Engineer: The target is a bacterial addiction module toxin of the RelE/StbE family: MRIIAKKTLREFWEIHADCEEQLKAWYRETEKSNFQSINQLKESYPSASILKENRIFYNIKGNTYRLIVKFNFEFQIGWIRFIGTHSEYDKINANEI

The starting design is a 63-residue minibinder: SEEKRKTRQIINRLFANGMTKKAEAAAEIGTKSRVRSRQLIAALENGDFERIAEIADEWMAEQ

Predicted starting complex, target first:
């Protein structure tokens, strides 16, 4: 599926180098995937949390970083809505971004 | 389906033009609104890319 955008992740790991390997692995695995539903995606990522409107919350490097992606499964697209620290996450509405 | 294929063409053209938010709108239209989906497809068939972008903007304003 198409992930919009790798640049968002790259800019983040250039600042936070300790998440680079996990974000690159996530991007590669997800880009090559053909998930048809949230349930199918959660089978591959059991620790991911389901949010509203096809949003998925991922923990990166334990609880250090948080990743939110909104999926359109019909057209096979994921939009990266948020990548940040735990404290940055507390300042947003995860179900609305 | 033929409508899904044409909608994918619209999404890809919007991405190719750097219109990422409009591409997201077009994908939402294709999933949620048969009326707006047919407007997009008619604009594609007429080669009217300005109308495609306009329909995406109208959708976003209605949300």
């Amino acid at each position: 599926m198409r992930i919009i955008a790798k640049k968002t992740l790259r800019e983040f790991w250039e600042i936070h180098a300790d998440c680079e390997e996990q974000l690159k692995a996530w991007y590669r695995e997800t880009e090559k995937s053909n998930f048809q539903s949230i349930n199918q995606l959660k089978e591959s990522y059991p620790s991911a949390s389901i949010l509203k409107e096809n949003r998925i919350f991922y923990n990166i490097k334990g609880n250090t970083y948080r990743l939110i992606v909104k999926f359109n499964f019909e057209f096979q697209i994921g939009w990266i809505r948020f990548i940040g620290t735990h404290s940055e996450y507390d300042k947003i509405n995860a179900n609305e971004i | 389906s033929e409508e899904k294929r044409k909608t994918r063409q619209i999404i890809n053209r919007l991405f190719a033009n750097g219109m990422t938010k409009k591409a997201e709108a077009a994908a939402e239209i294709g999933t949620k609104s048969r009326v707006r989906s047919r407007q997009l497809i008619a604009a594609l068939e007429n080669g009217d890319f300005e109308r495609i972008a306009e329909i995406a903007d109208e959708w976003m304003a209605e949300q």

Where does it sit?

Analyst: Its first two helices cover target strands and loops where Ile4, Phe75, Ile77 and Trp79 offer hydrophobic surface, among the polar Arg2, Lys70, Asn72, Glu74 and Arg81. All structures and binding effects here are computed, with none tested experimentally.

Engineer: Binder Gly30, in helix 2, grazes target Glu74 and Phe75. Is the effect of G30L on affinity positive, negative, or null?

Analyst: Strongly negative, by prediction. No reliable binding arrangement emerges, perhaps because leucine lacks room beside the target's loop.

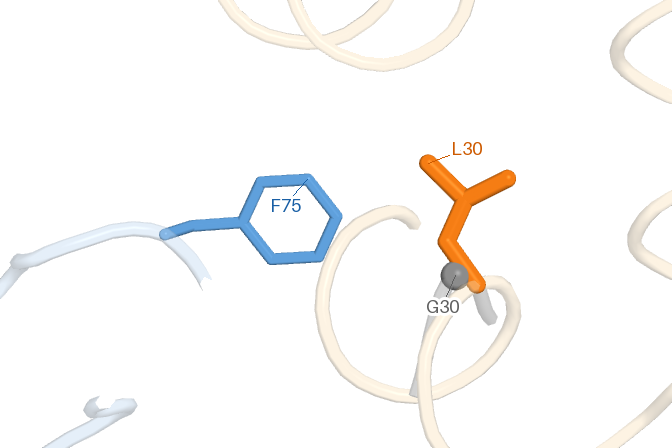
G30L beside target Phe75, with the old side chain gray, the new orange and target residues blue. Here and below, any dashes link polar atoms that lie close in one sampled model; the text counts only contacts that most of the models share.

Engineer: In helix 1, Lys4 hydrogen-bonds to target Glu74's backbone, Ile11 meets Phe75, and Phe15 covers Arg2, Ile4 and Ile77. After K4R/I11V/F15L/G30S, does the binder bind more or less avidly?

Analyst: Less avidly, the predictions suggest. Binder Arg4, Ala27 and Ser30 reach target Phe75, and Leu15 trades Ile77 for Trp79. However, the backbone hydrogen bond disappears and Val11 only brushes Ile77, losses that may outweigh the gains.

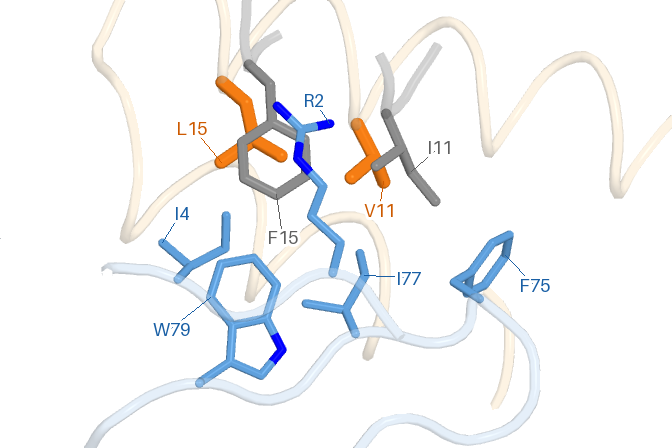
F15L and I11V near target Arg2, Ile4, Phe75, Ile77 and Trp79.

Engineer: In helix 2, Thr20 skims target Ile4 and Trp79, while Ala27's backbone hydrogen-bonds to Asn72. Will T20I/A27G let the binder engage more strongly?

Analyst: No, far less strongly in the model, with no dependable placement. Glycine may loosen the helix, though isoleucine could also be responsible.

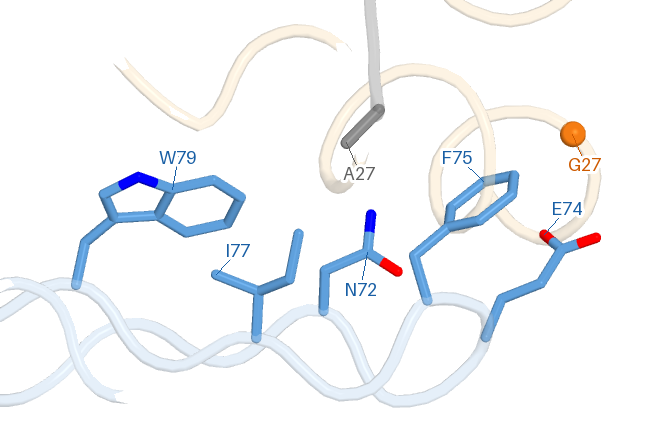
A27G overlaid on the reference pose, near target Asn72 and Phe75.

Engineer: T20K/E28H replaces that threonine and binder Glu28, which forms a salt bridge with target Lys70. What is the effect on affinity?

Analyst: A large predicted loss, leaving the complex uncertain. Removing an acid and adding lysine plausibly suits this basic surface poorly.

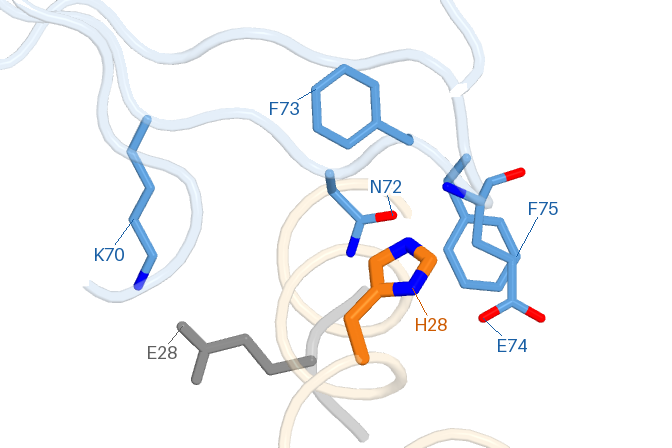
E28H overlaid on the reference pose, near target Lys70 and Asn72.

Engineer: I11W/T20I enlarges the binder's Ile11, against target Phe75, and its lightly engaged Thr20. Is binding more or less avid?

Analyst: Much less avid, as modelled, and no convincing fit appears. Tryptophan may crowd the interface, but its effect cannot be separated from T20I's.

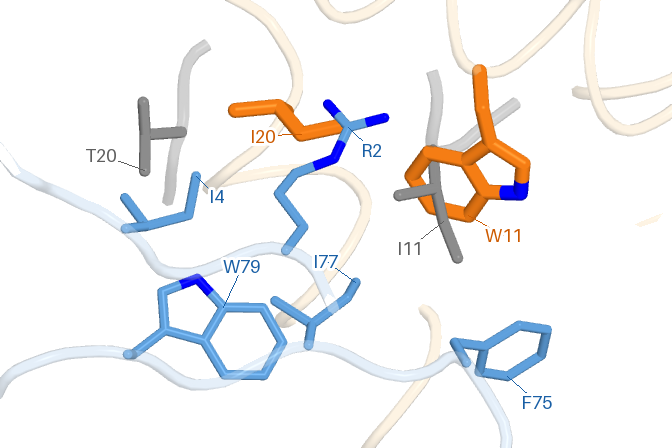
I11W/T20I overlaid on the reference pose, near target Ile4, Phe75 and Trp79.

Engineer: Binder Arg8, in helix 1, hardly reaches target Glu74 and Phe75. Will R8I strengthen engagement?

Analyst: Yes, stronger binding is predicted. Ile8 rests against Phe75, probably giving the ring better nonpolar cover than flexible, charged arginine does. This mutant replaces the starting design as our reference.

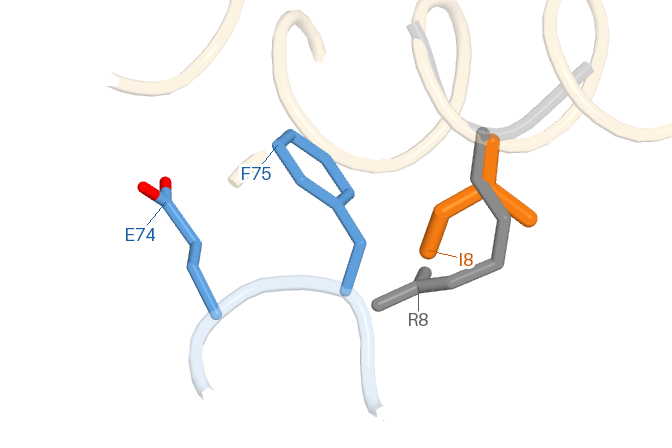
R8I beside target Glu74 and Phe75.

Engineer: K4Q/I11V/F15L/E24P alters helix 1's contacts with target Glu74 and the hydrophobic patch, plus binder Glu24, which lies on Trp79 and pairs with Arg81. Positive, negative, or null?

Analyst: Sharply negative for computed affinity, with no trustworthy pose. Proline probably disrupts helix 2 and cannot keep the salt bridge, though the other changes may contribute.

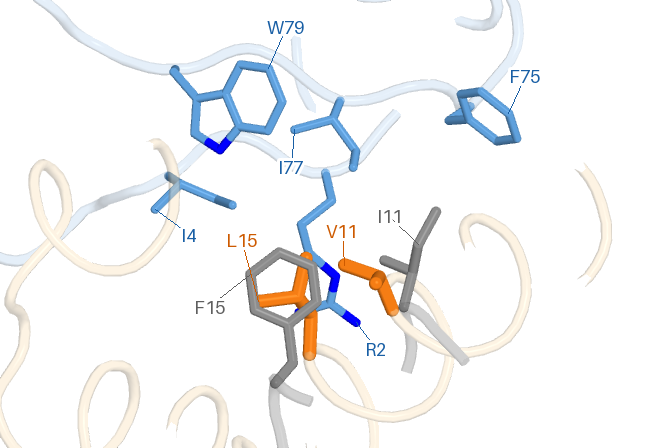
F15L and I11V among target Ile4, Phe75, Ile77 and Trp79.

Engineer: Binder Phe15 now touches target Arg2, Ile4, Ile77 and Trp79, and Thr31 in helix 2 hydrogen-bonds to Asn72 and Glu74. After F15L/T31G, does it bind more or less avidly?

Analyst: More avidly, by prediction, so both changes join the reference. Leu15 contacts target Ile4 and Trp79, while Gly31 gives up the hydrogen bonds and grazes Phe75. Binder Lys4 gains packing with Phe75, and Ile11 with Ile77. The helices may settle more comfortably, but neither change can take sole credit.

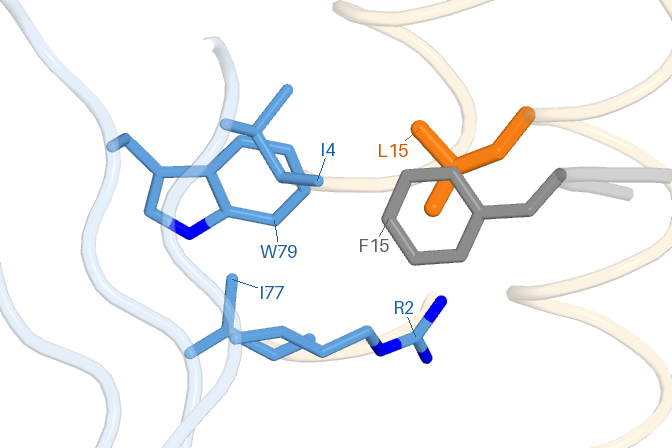
F15L beside target Arg2, Ile4, Ile77 and Trp79.

Engineer: Binder Lys4, Thr7 and Ile11 all meet target Phe75, and Glu24 now pairs with Lys70 and Arg81. Will K4R/T7Y/I11A/E24G tighten the hold?

Analyst: No, a far weaker hold is expected, and the binder's position is unresolved. Alanine and glycine likely strip away packing and salt bridges, while tyrosine may be too bulky.

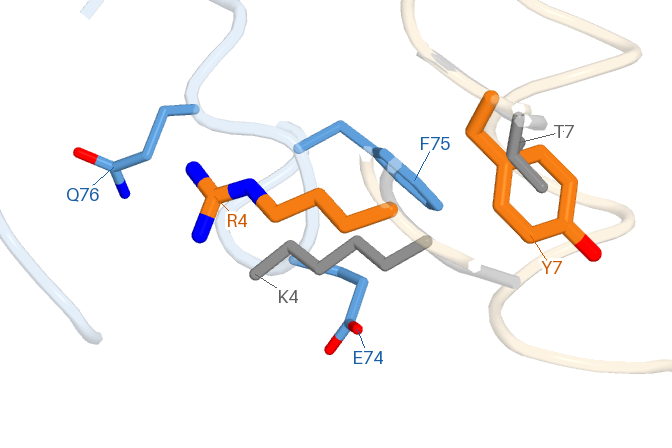
K4R and T7Y overlaid on the reference pose, near target Glu74, Phe75 and Gln76.

Engineer: Binder Lys4 hydrogen-bonds to target Glu74's backbone, Asn12 to Arg2, and Ala27's backbone to Asn72, while Glu24 holds those salt bridges. Is the effect of K4T/N12D/E24Y/A27F positive, negative, or null?

Analyst: Positive for predicted affinity, making this the reference. Phe27 nestles against target Lys70, Asn72, Phe75, Ile77 and Trp79. Tyr24 lies against Trp79 and Arg81, hydrogen-bonding to the latter. Thr4 hydrogen-bonds to Glu74, and salt bridges link binder Asp12 and Lys32 to target Arg2 and Glu53, respectively. Binder Ile11 shifts from Ile77 to Trp79, while Leu15 loses Ile4 and Thr20 loses Trp79. The new rings plausibly fill the site better, although the gain belongs to the whole set.

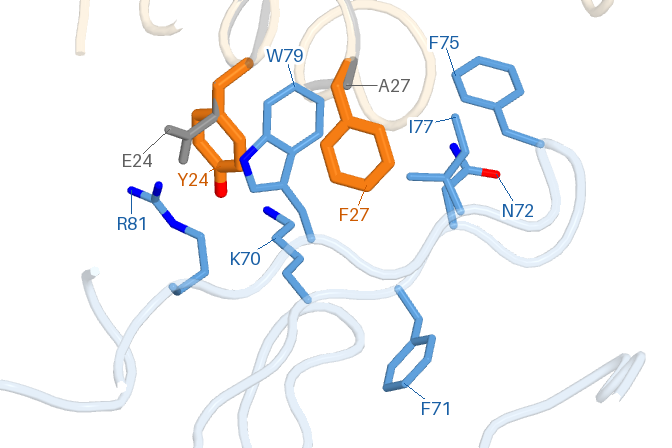
A27F and E24Y near target Phe75, Trp79 and Arg81, with the old binder overlaid on the new pose.

Engineer: F27E puts an acid in place of that broadly contacting phenylalanine. More avid or less?

Analyst: Far less avid in the predictions, with no credible arrangement. This single change suggests that the hydrophobic patch needs the ring's packing, resists burying a charge, or both.

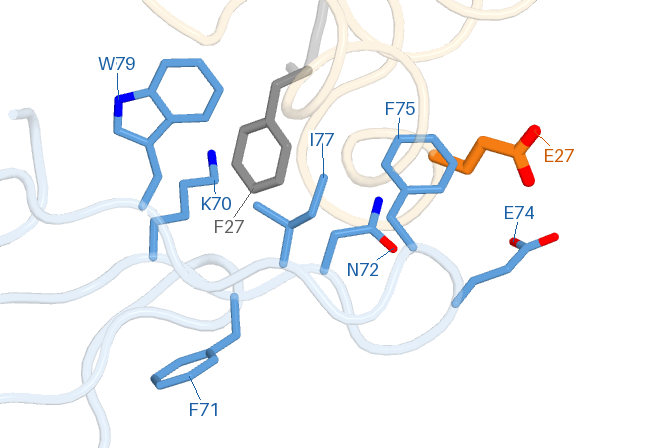
F27E overlaid on the reference pose, near target Phe75, Ile77 and Trp79.

Engineer: S1N/Y24K/F27I/K32G replaces both new rings, the lysine paired with target Glu53, and the binder's terminal Ser1, which skims Glu74. Will it engage more strongly?

Analyst: No, much less strongly, as computed, and no clear binding mode remains. Aromatic packing and a salt bridge are presumably lost, and binder Lys24 may repel target Arg81.

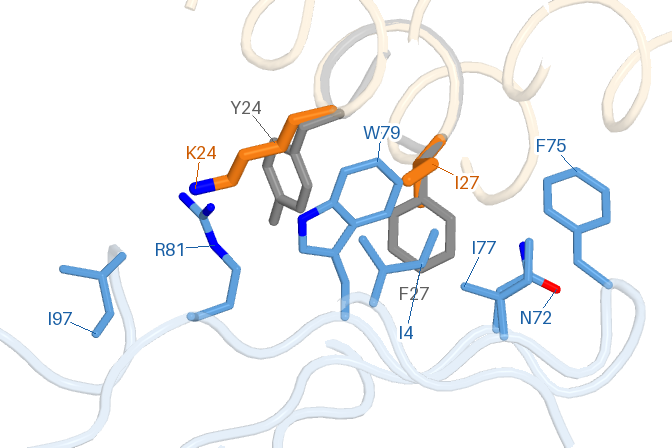
F27I and Y24K overlaid on the reference pose, near target Phe75, Trp79 and Arg81.

Engineer: Binder Thr7, in helix 1, leans on target Phe75. Which way does T7A move affinity?

Analyst: Steeply down, by prediction. Ala7 still touches Phe75, but binder Ile8 slips from that ring to Ile77. Binder Thr4 shifts its hydrogen bond to Glu74's backbone and its packing from Glu74 to Gln76. Threonine may help position its neighbours, though these shifts do not fully explain so large a loss.

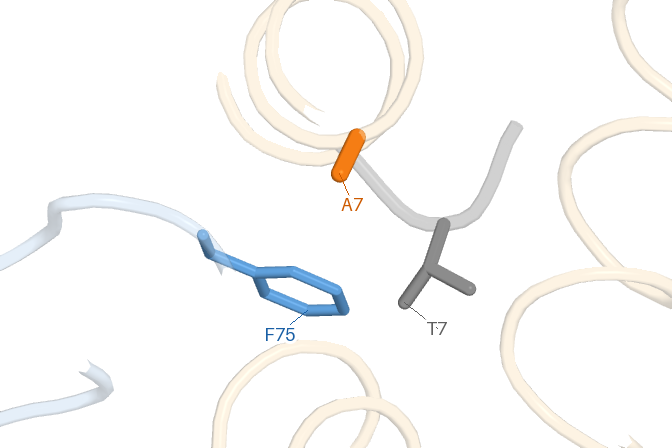
T7A beside target Phe75.

Engineer: Binder Thr7, Ile8, Ile11 and Phe27 surround target Phe75. After T7L/I8W/I11V/F27I, is binding more or less avid?

Analyst: Much less avid, the model suggests, with no settled placement. All the replacements are hydrophobic, so shape probably matters as well as greasiness.

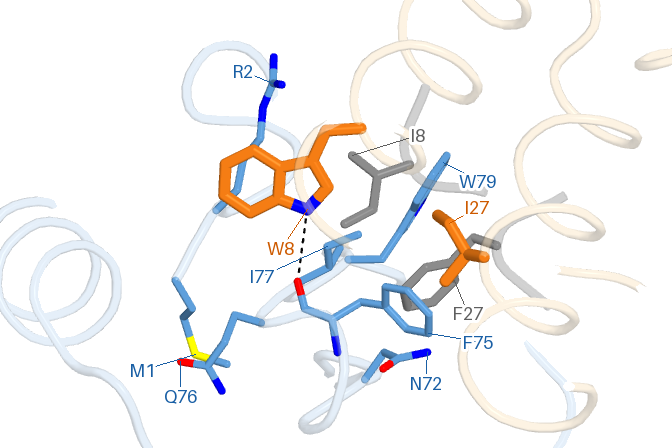
F27I and I8W near target Arg2, Phe75, Ile77 and Trp79.

Engineer: Binder Ala23, in helix 2, just reaches target Trp79. Will A23L strengthen engagement?

Analyst: No, predicted binding is far weaker, and the complex cannot be placed reliably. The space beside Trp79 may be too tight for leucine.

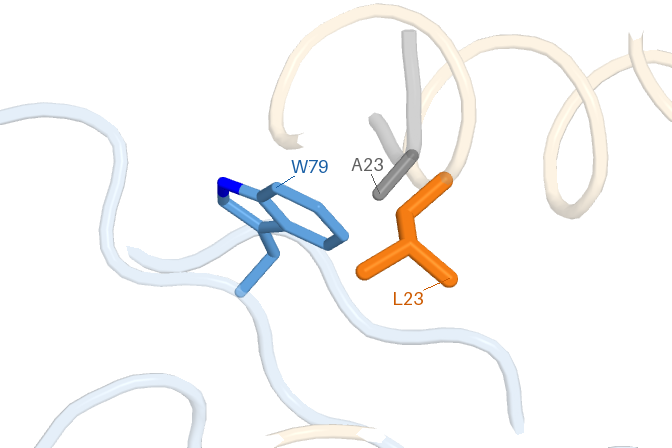
A23L beside target Trp79.

Engineer: Binder Thr4 bonds to target Glu74, Leu15 touches Trp79, Tyr24 meets Trp79 and Arg81, and Phe27 spans the hydrophobic patch. T4K/L15F/Y24E/F27A restores their starting residues. Positive, negative, or null?

Analyst: Strongly negative for modelled affinity. The backbone hydrogen bonds involving target Glu74 and Asn72 return, as does the Arg81 salt bridge, and binder Phe15 covers target Arg2, Ile4 and Trp79. But position 27 loses its broad packing, Ile11 leaves Trp79, and Lys32 parts from Glu53. The restored contacts apparently cannot compensate.

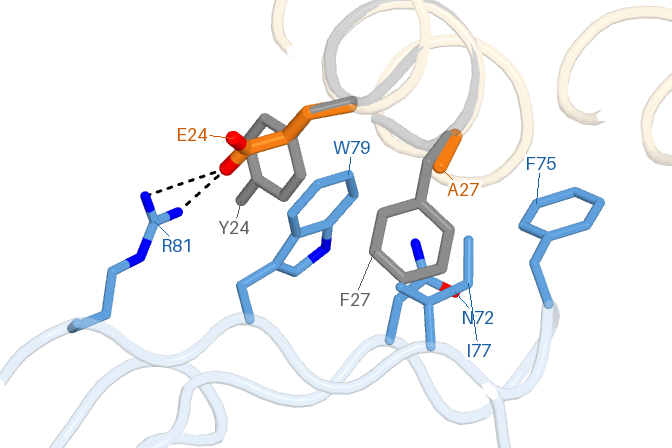
F27A and Y24E near target Asn72, Trp79 and Arg81, with the old binder overlaid on the new pose.

Engineer: Which design is best overall?

Analyst: The one carrying K4T/R8I/N12D/F15L/E24Y/A27F/T31G, which has a confidently modelled interface and is predicted to bind far better than the start: SEETRKTIQIIDRLLANGMTKKAYAAFEIGGKSRVRSRQLIAALENGDFERIAEIADEWMAEQ

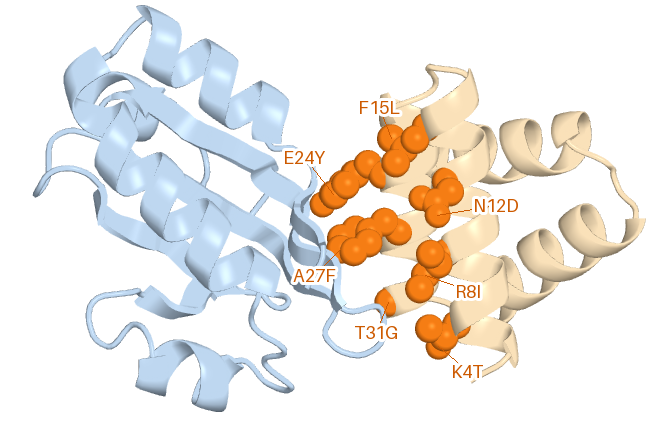
The final complex, with the target pale blue, the binder pale orange and side chains differing from the start as orange spheres.

Engineer: What does this target want from a binder?

Analyst: The predictions favor closely fitted cover for target Phe75, Ile77 and Trp79. The binder supplies aromatics at 24 and 27, aliphatic side chains at 8, 11 and 15, and threonines at 4 and 7. Single changes support Thr7, Ile8 and Phe27 most directly, while the others rest on combinations. Around that core, binder Asp12, Glu28 and Lys32 complement target Arg2, Lys70 and Glu53.

The predictions disfavor an acid at binder position 27, alanine at 7, and leucine at the small positions 23 and 30. Less directly, they caution against proline, glycine or lysine at 24, and against reshaping the whole cluster around target Phe75 at once.